Q: The target is an NTF2 fold domain-containing protein from Microvirga aerophila.

Target sequence: MTSSALAQVPAEVEACRLSGLTALKERSPSIEHLTFDMESLAISKANTRVEDTPIRMVIMGEAYLQREKSDKPNRFVCLVSDKGKVVLTFFTEQ

Starting minibinder: SFEEYYEYLIDFIEEAKEKGLDITEEDIEEFKEEAKEIDNPEELAEFAIDFFEEALEKSEKEGKASKYLKAFVTAVKIFIEVMKTMYENAKNN

A: All structures and binding outcomes here are computed rather than measured.

Q: The first mutant is A71Y/A75Q/V82L, in the binder's helix 4. The starting design has no reliable pose, so the old residues have no known partners. How well is this mutant predicted to bind?

A: Probably less well than the start. It finds no reliable pose either, so no contacts explain the drop. The starting design remains the current lead.

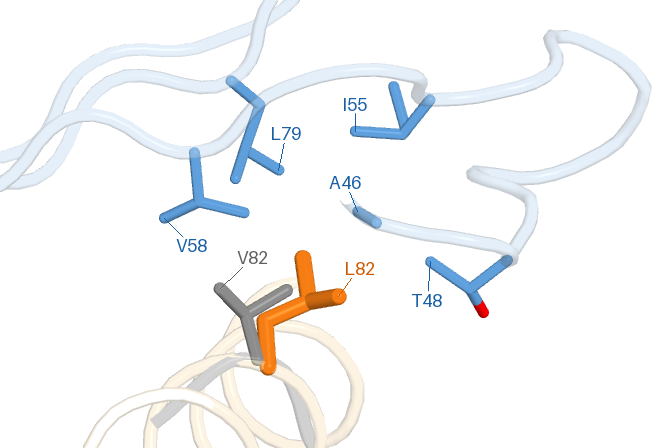
V82L near target T48, V58 and L79, with the old binder laid onto the new pose, the old side chain gray, the new one orange and target residues blue. Each close-up shows one of several predicted models, with close polar atoms joined by dashes; some don't hold up in repeat predictions, and the text doesn't count them.

Q: E4Y/Y8W/I78V changes helices 1 and 4, again with no known contacts beforehand. Would predicted binding be better or worse?

A: Better, and this becomes the current lead. A pose emerges on the target's sheet: binder W8 rests on target M60, G61 and R75, binder V78 on target T48, V58 and L79, and binder Y4 grazes target E62 and R75. Glycine's lack of a side chain may leave room for the broad tryptophan ring, but no edit can be credited separately.

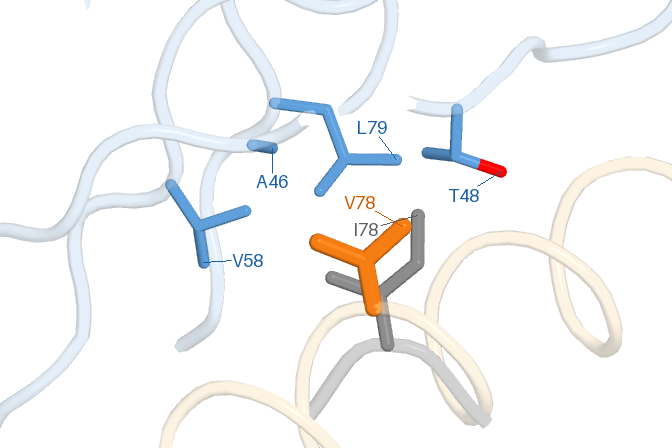
I78V with target A46, T48, V58 and L79.

Q: Binder Y68, in helix 4, only brushes target L88 and F90. Does predicted binding go down with Y68K?

A: No, it stays level. The lysine has no lasting target contact, while binder M86 picks up target M60. The tyrosine's light touch seems dispensable. The edit is not kept.

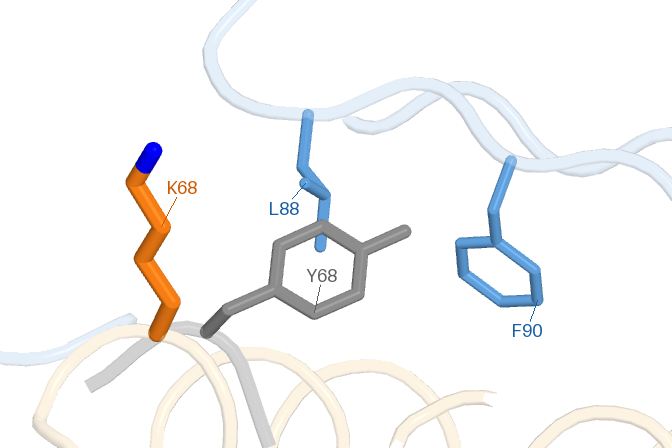
Y68K with target L88 and F90.

Q: Binder K19, in helix 1, lies near target R27, another positive residue. How well should the binder bind after K19R?

A: Probably about as well as before. Arginine leaves the same charge beside target R27, so any repulsion presumably persists. The current lead keeps lysine.

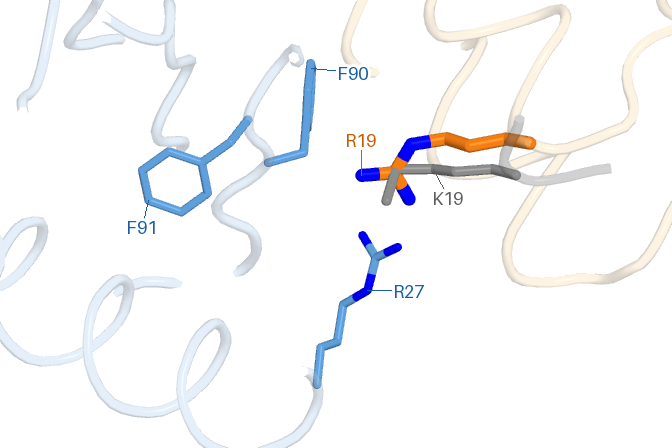
K19R with target R27, F90 and F91.

Q: Binder F72, in helix 4, lies against target F90. Would F72Y make predicted binding better or worse?

A: Neither, it should be similar. Tyrosine keeps that contact, and its hydroxyl seems to add little. The edit is not carried forward.

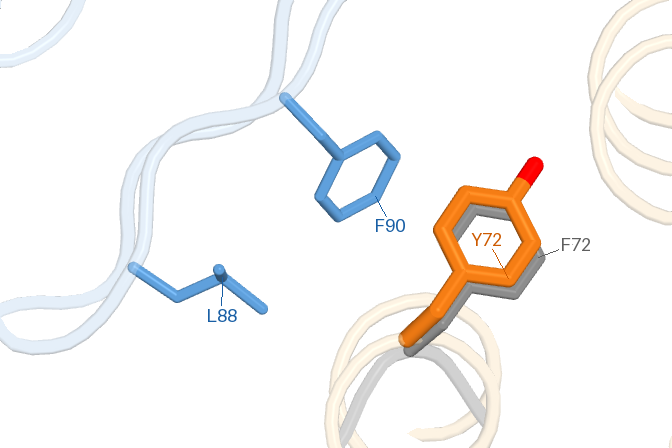
F72Y with target L88 and F90.

Q: F72L removes the ring that meets target F90. Is binding expected to fall?

A: No, it holds steady. Leucine still reaches target F90, suggesting that nonpolar contact is enough here without a ring. Binder E15 gains contact with that residue as binder A75 loses it, and binder D11 now leans on target R75. The current lead is unchanged.

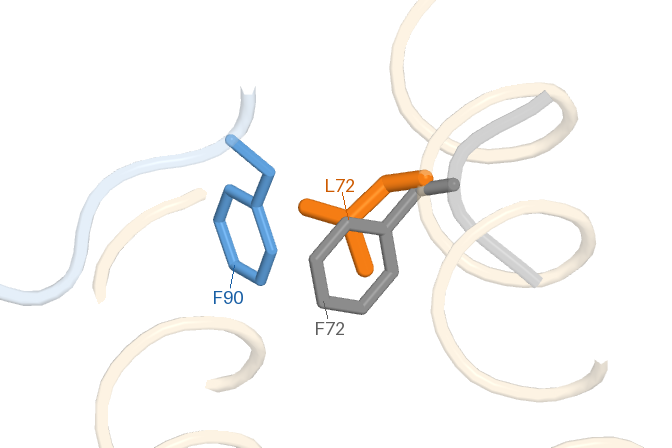
F72L with target F90.

Q: Next is W8I/D11E/V78T. Binder W8 covers target M60, G61 and R75; binder D11 forms a salt bridge with target R75 and touches T92; binder V78 sits on target T48, V58 and L79. How well is it predicted to bind?

A: Probably less well, with no dependable pose left. Shrinking the tryptophan or putting a hydroxyl in a largely nonpolar patch could each cost packing, but the edits cannot be separated. None is kept.

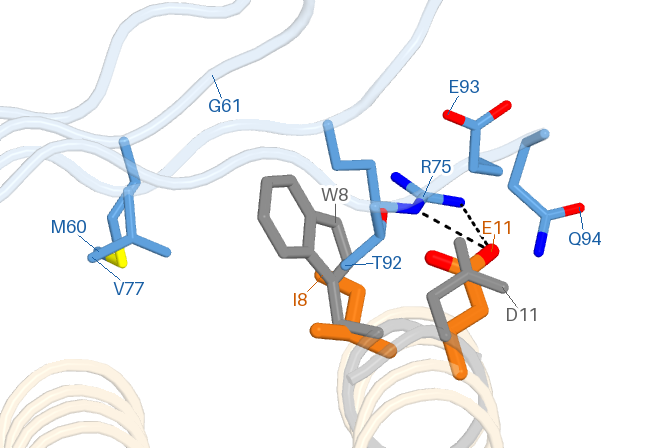
D11E and W8I with target M60, G61, R75, V77 and T92.

Q: D11G removes the side chain that pairs with target R75 and touches T92. Better or worse, by prediction?

A: Neither, it comes out similar. Glycine only skims target T92, and the salt bridge is gone, so that pairing appears to contribute little. The current lead retains aspartate.

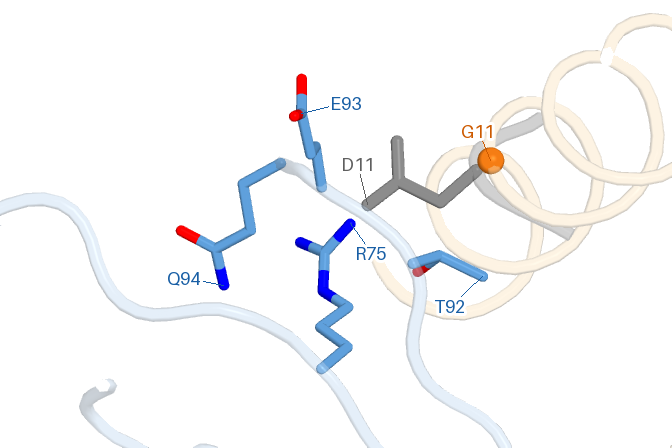
D11G with target R75, T92, E93 and Q94.

Q: Does predicted binding drop if that same aspartate, beside target R75 and T92, is changed by D11V?

A: Yes, it drops, and the pose becomes uncertain. Since glycine is tolerated, lost charge alone is an unlikely cause. A branched, nonpolar side chain may fit poorly among these polar neighbours. The edit is dropped.

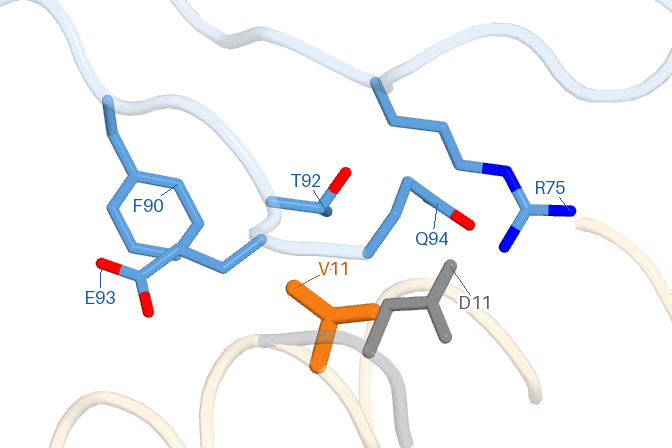
D11V with target R75, F90, T92, E93 and Q94.

Q: Binder F12, in helix 1, presses on target V77, F90 and T92. How well should the binder bind after F12I?

A: Probably far better than before, and this becomes the current lead. Of those partners, isoleucine keeps only F90. Elsewhere, binder Y4 settles onto target R75, binder Y5 onto target M60 and binder T74 onto target T48. Binder E7 loses a salt bridge with target R75, while binder V78 and V82 leave target T48 and S44, respectively. The smaller side chain may let both helices seat more comfortably.

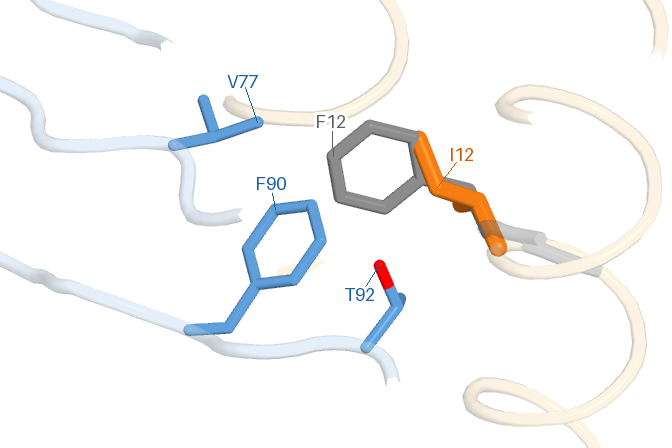
F12I with target V77, F90 and T92.

Q: In Y6K/D11E/D22S, binder Y6 in helix 1 and D22 in a loop have no regular target partners, while binder D11 still meets target R75 and T92. Would predicted binding be better or worse?

A: Worse, apparently. Binder K6 and S22 stay off the target. Binder E11 keeps the salt bridge, hydrogen bonds to target T92 and reaches E93 and Q94. Despite some gains elsewhere, binder Y5, W8 and E15 lose their respective contacts with target M60, G61 and T92. Helix 1 may have shifted, though this mutant alone cannot say which edit is responsible. It is set aside.

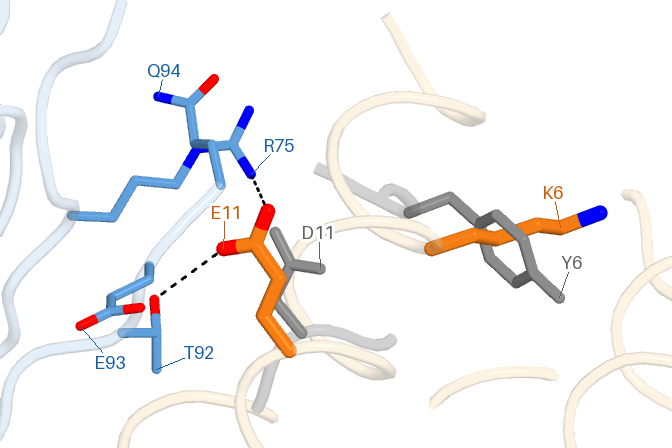
D11E and Y6K, with target R75, T92, E93 and Q94.

Q: Does D11E alone, lengthening the acid beside target R75 and T92, lower predicted binding?

A: No, it stays level. Glutamate preserves the salt bridge, adds a hydrogen bond to target T92 and touches Q94, without evident benefit. That points toward the previous mutant's other edits. The current lead stands.

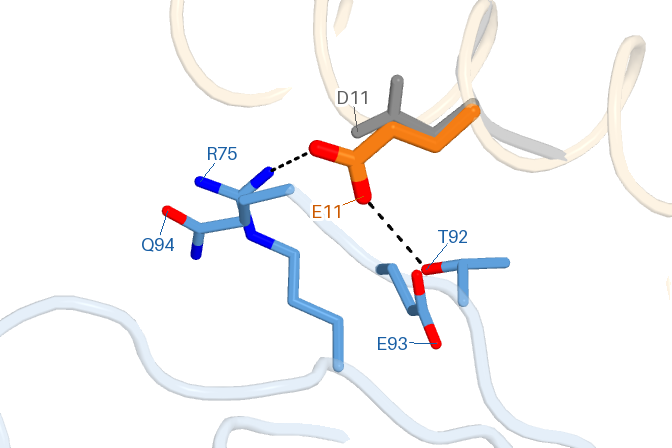
D11E with target R75, T92, E93 and Q94.

Q: And Y6K alone, at a position with no steady target contact? How well is that expected to bind?

A: Probably less well, so it is not kept. Lysine makes no lasting contact either, yet binder Y5, W8 and E15 lose the same contacts again, despite new packing by binder I12, V78 and F79. Direct contacts at position 6 cannot explain this; the tyrosine may help hold helix 1 in place.

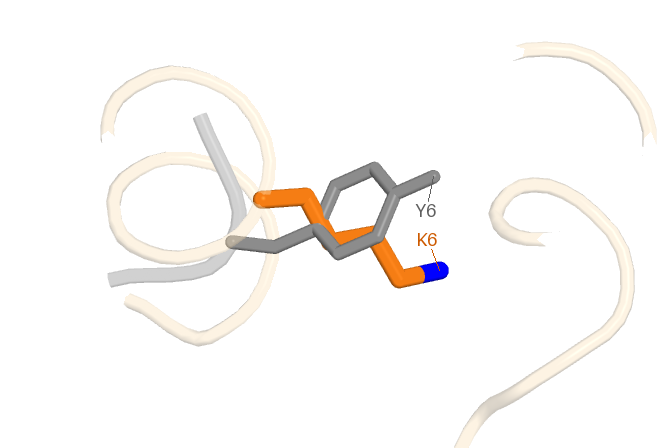
Y6K, with no target residue close enough to be drawn.

Q: Binder V76, in helix 4, rests against target F90. Would V76R be predicted to bind better or worse?

A: Far worse, with no credible pose. A long, charged side chain probably cannot be accommodated where a small nonpolar one meets the target's ring. Valine stays.

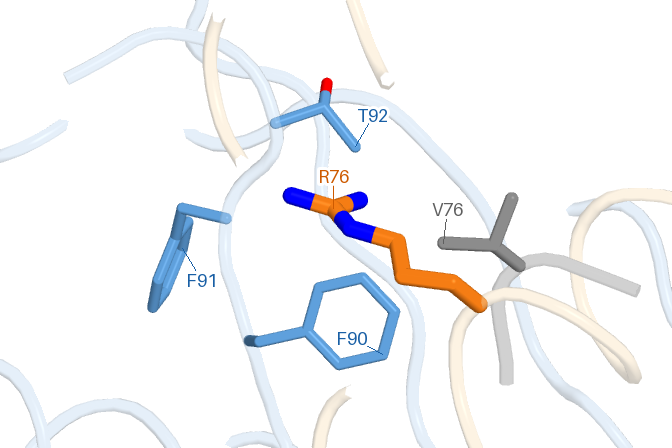
V76R with target F90, F91 and T92.

Q: Now W8Q/K67N/F79M. Binder W8 lies on target M60, G61 and R75. In helix 4, binder K67 forms a salt bridge with the target's loop residue E51, and binder F79 touches target M60. Does predicted binding go down?

A: Yes, sharply, and no trustworthy pose remains. Losing the aromatic rings around target M60 is a plausible cause, but so is losing the charge pair. All of these edits are left behind.

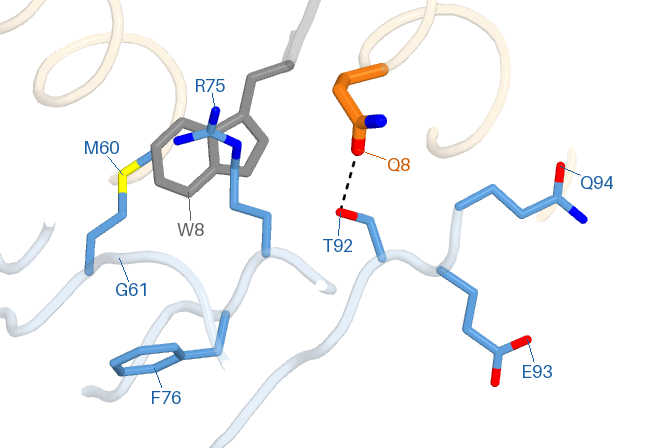
W8Q with target M60, G61, R75 and T92.

Q: Y4N/I12N/E15Q lies wholly in helix 1. Binder Y4 hydrogen bonds to target E62 and leans on R75; binder I12 meets target F90; binder E15 forms a salt bridge with target R27 and touches T92. How well should it bind?

A: Probably far less well, and it cannot be placed with confidence. The amides replace a ring, a nonpolar contact and a charge at once, and any of those losses could matter. The current lead stays.

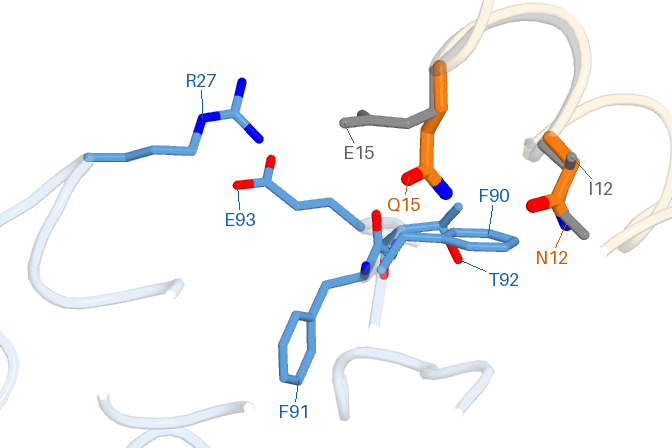
E15Q and I12N with target R27, F90 and T92, the mutant laid onto the earlier design's pose.

Q: Y4W swaps the tyrosine that meets target E62 and R75 for a larger ring. Is the prediction better or worse?

A: Far worse. Tryptophan still lies on target R75, but the hydrogen bond to E62 disappears. Binder W8 gains a hydrogen bond to target T92 and binder F79 reaches target V77, while binder Y5, W8 and E15 slip off target M60, G61 and T92. Tyrosine's size and hydroxyl seem to position the helix, so it is retained.

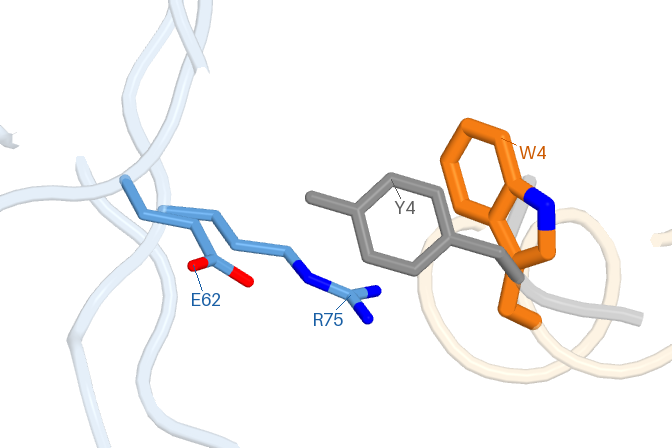
Y4W with target E62 and R75.

Q: E15Q alone neutralizes the binder residue that pairs with target R27 and touches T92. Does predicted binding fall?

A: Yes, it falls. Glutamine hydrogen bonds to the backbone of target F91 instead, and binder K19 is no longer near target R27. Neither change appears to make up for the salt bridge, suggesting that this charge matters. Glutamate stays.

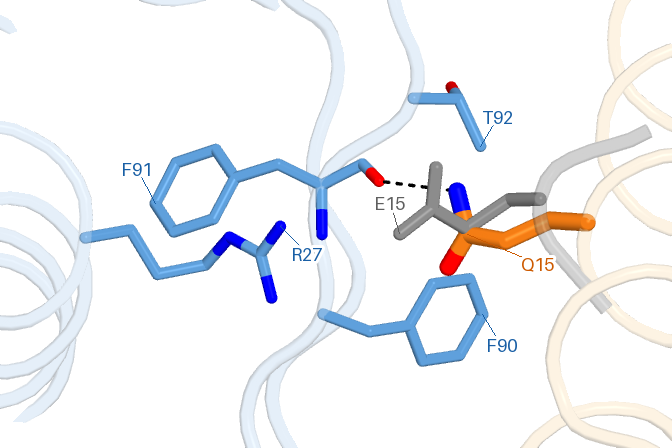
E15Q with target R27, F90, F91 and T92.

Q: A71S/F72Y/V82I is all in helix 4. Binder A71 lightly touches target V50 and L88, binder F72 meets target F90, and binder V82 meets target M60. How well is it predicted to bind?

A: Probably far less well, and it is not kept. Binder S71 grazes target V50, E51 and L88, binder Y72 stays on target F90, and binder I82 spreads over target S44, V58 and M60. Binder E15, Y68 and T74 lose target T92, L88 and T48, respectively. F72Y alone made little difference on an earlier lead, so a polar serine or bulkier isoleucine may be unsettling the helix, though neither is isolated.

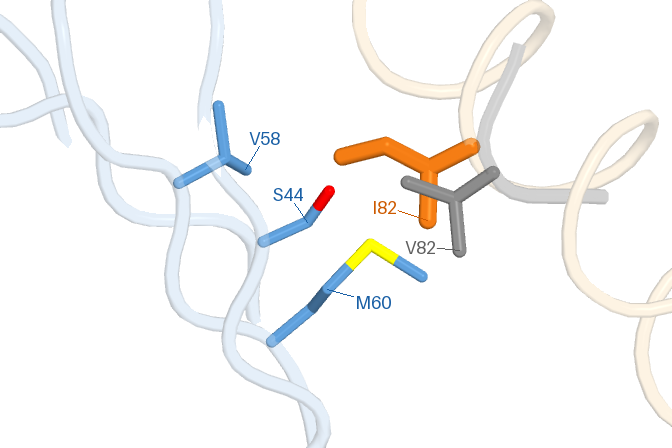
V82I with target S44, V58 and M60.

Q: Which design is best overall?

A: The one carrying E4Y/Y8W/F12I/I78V. It has a confident modelled interface and is predicted to bind far better than the start.

Final sequence: SFEYYYEWLIDIIEEAKEKGLDITEEDIEEFKEEAKEIDNPEELAEFAIDFFEEALEKSEKEGKASKYLKAFVTAVKVFIEVMKTMYENAKNN

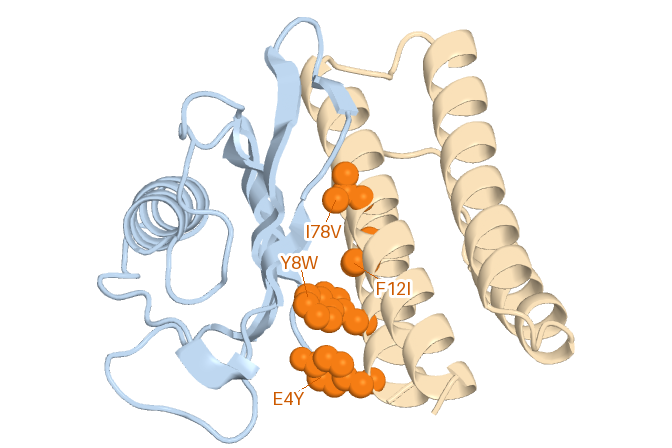
The final complex, with the target pale blue, the binder pale orange and side chains that differ from the start as orange spheres.

Q: What does this target want from a binder?

A: The predictions favor two helices laid across its sheet, with nonpolar packing around target M60 and F90 and polar partners at the margins.

On the binder's helix 1, they favor tyrosine at 4 for target E62 and R75, isoleucine rather than phenylalanine at 12 for target F90, and an acid at 15 for target R27. Tryptophan at 8 covers target M60, G61 and R75, with binder Y5 also on target M60, though the evidence for tryptophan comes only from combined edits.

On helix 4, they favor a small nonpolar residue at 76 against target F90. Binder A75, V78, F79 and V82 continue the packing over target V58, M60 and L79, and binder K67 pairs with target E51, but their individual worth is untested.

Binder position 11 tolerates either acid or glycine, and on an earlier lead 68 accepts lysine and 72 accepts tyrosine or leucine. The predictions argue against tryptophan at 4, valine at 11, glutamine at 15 and arginine at 76, and against lysine at 6, even though that position has no steady contact with the target.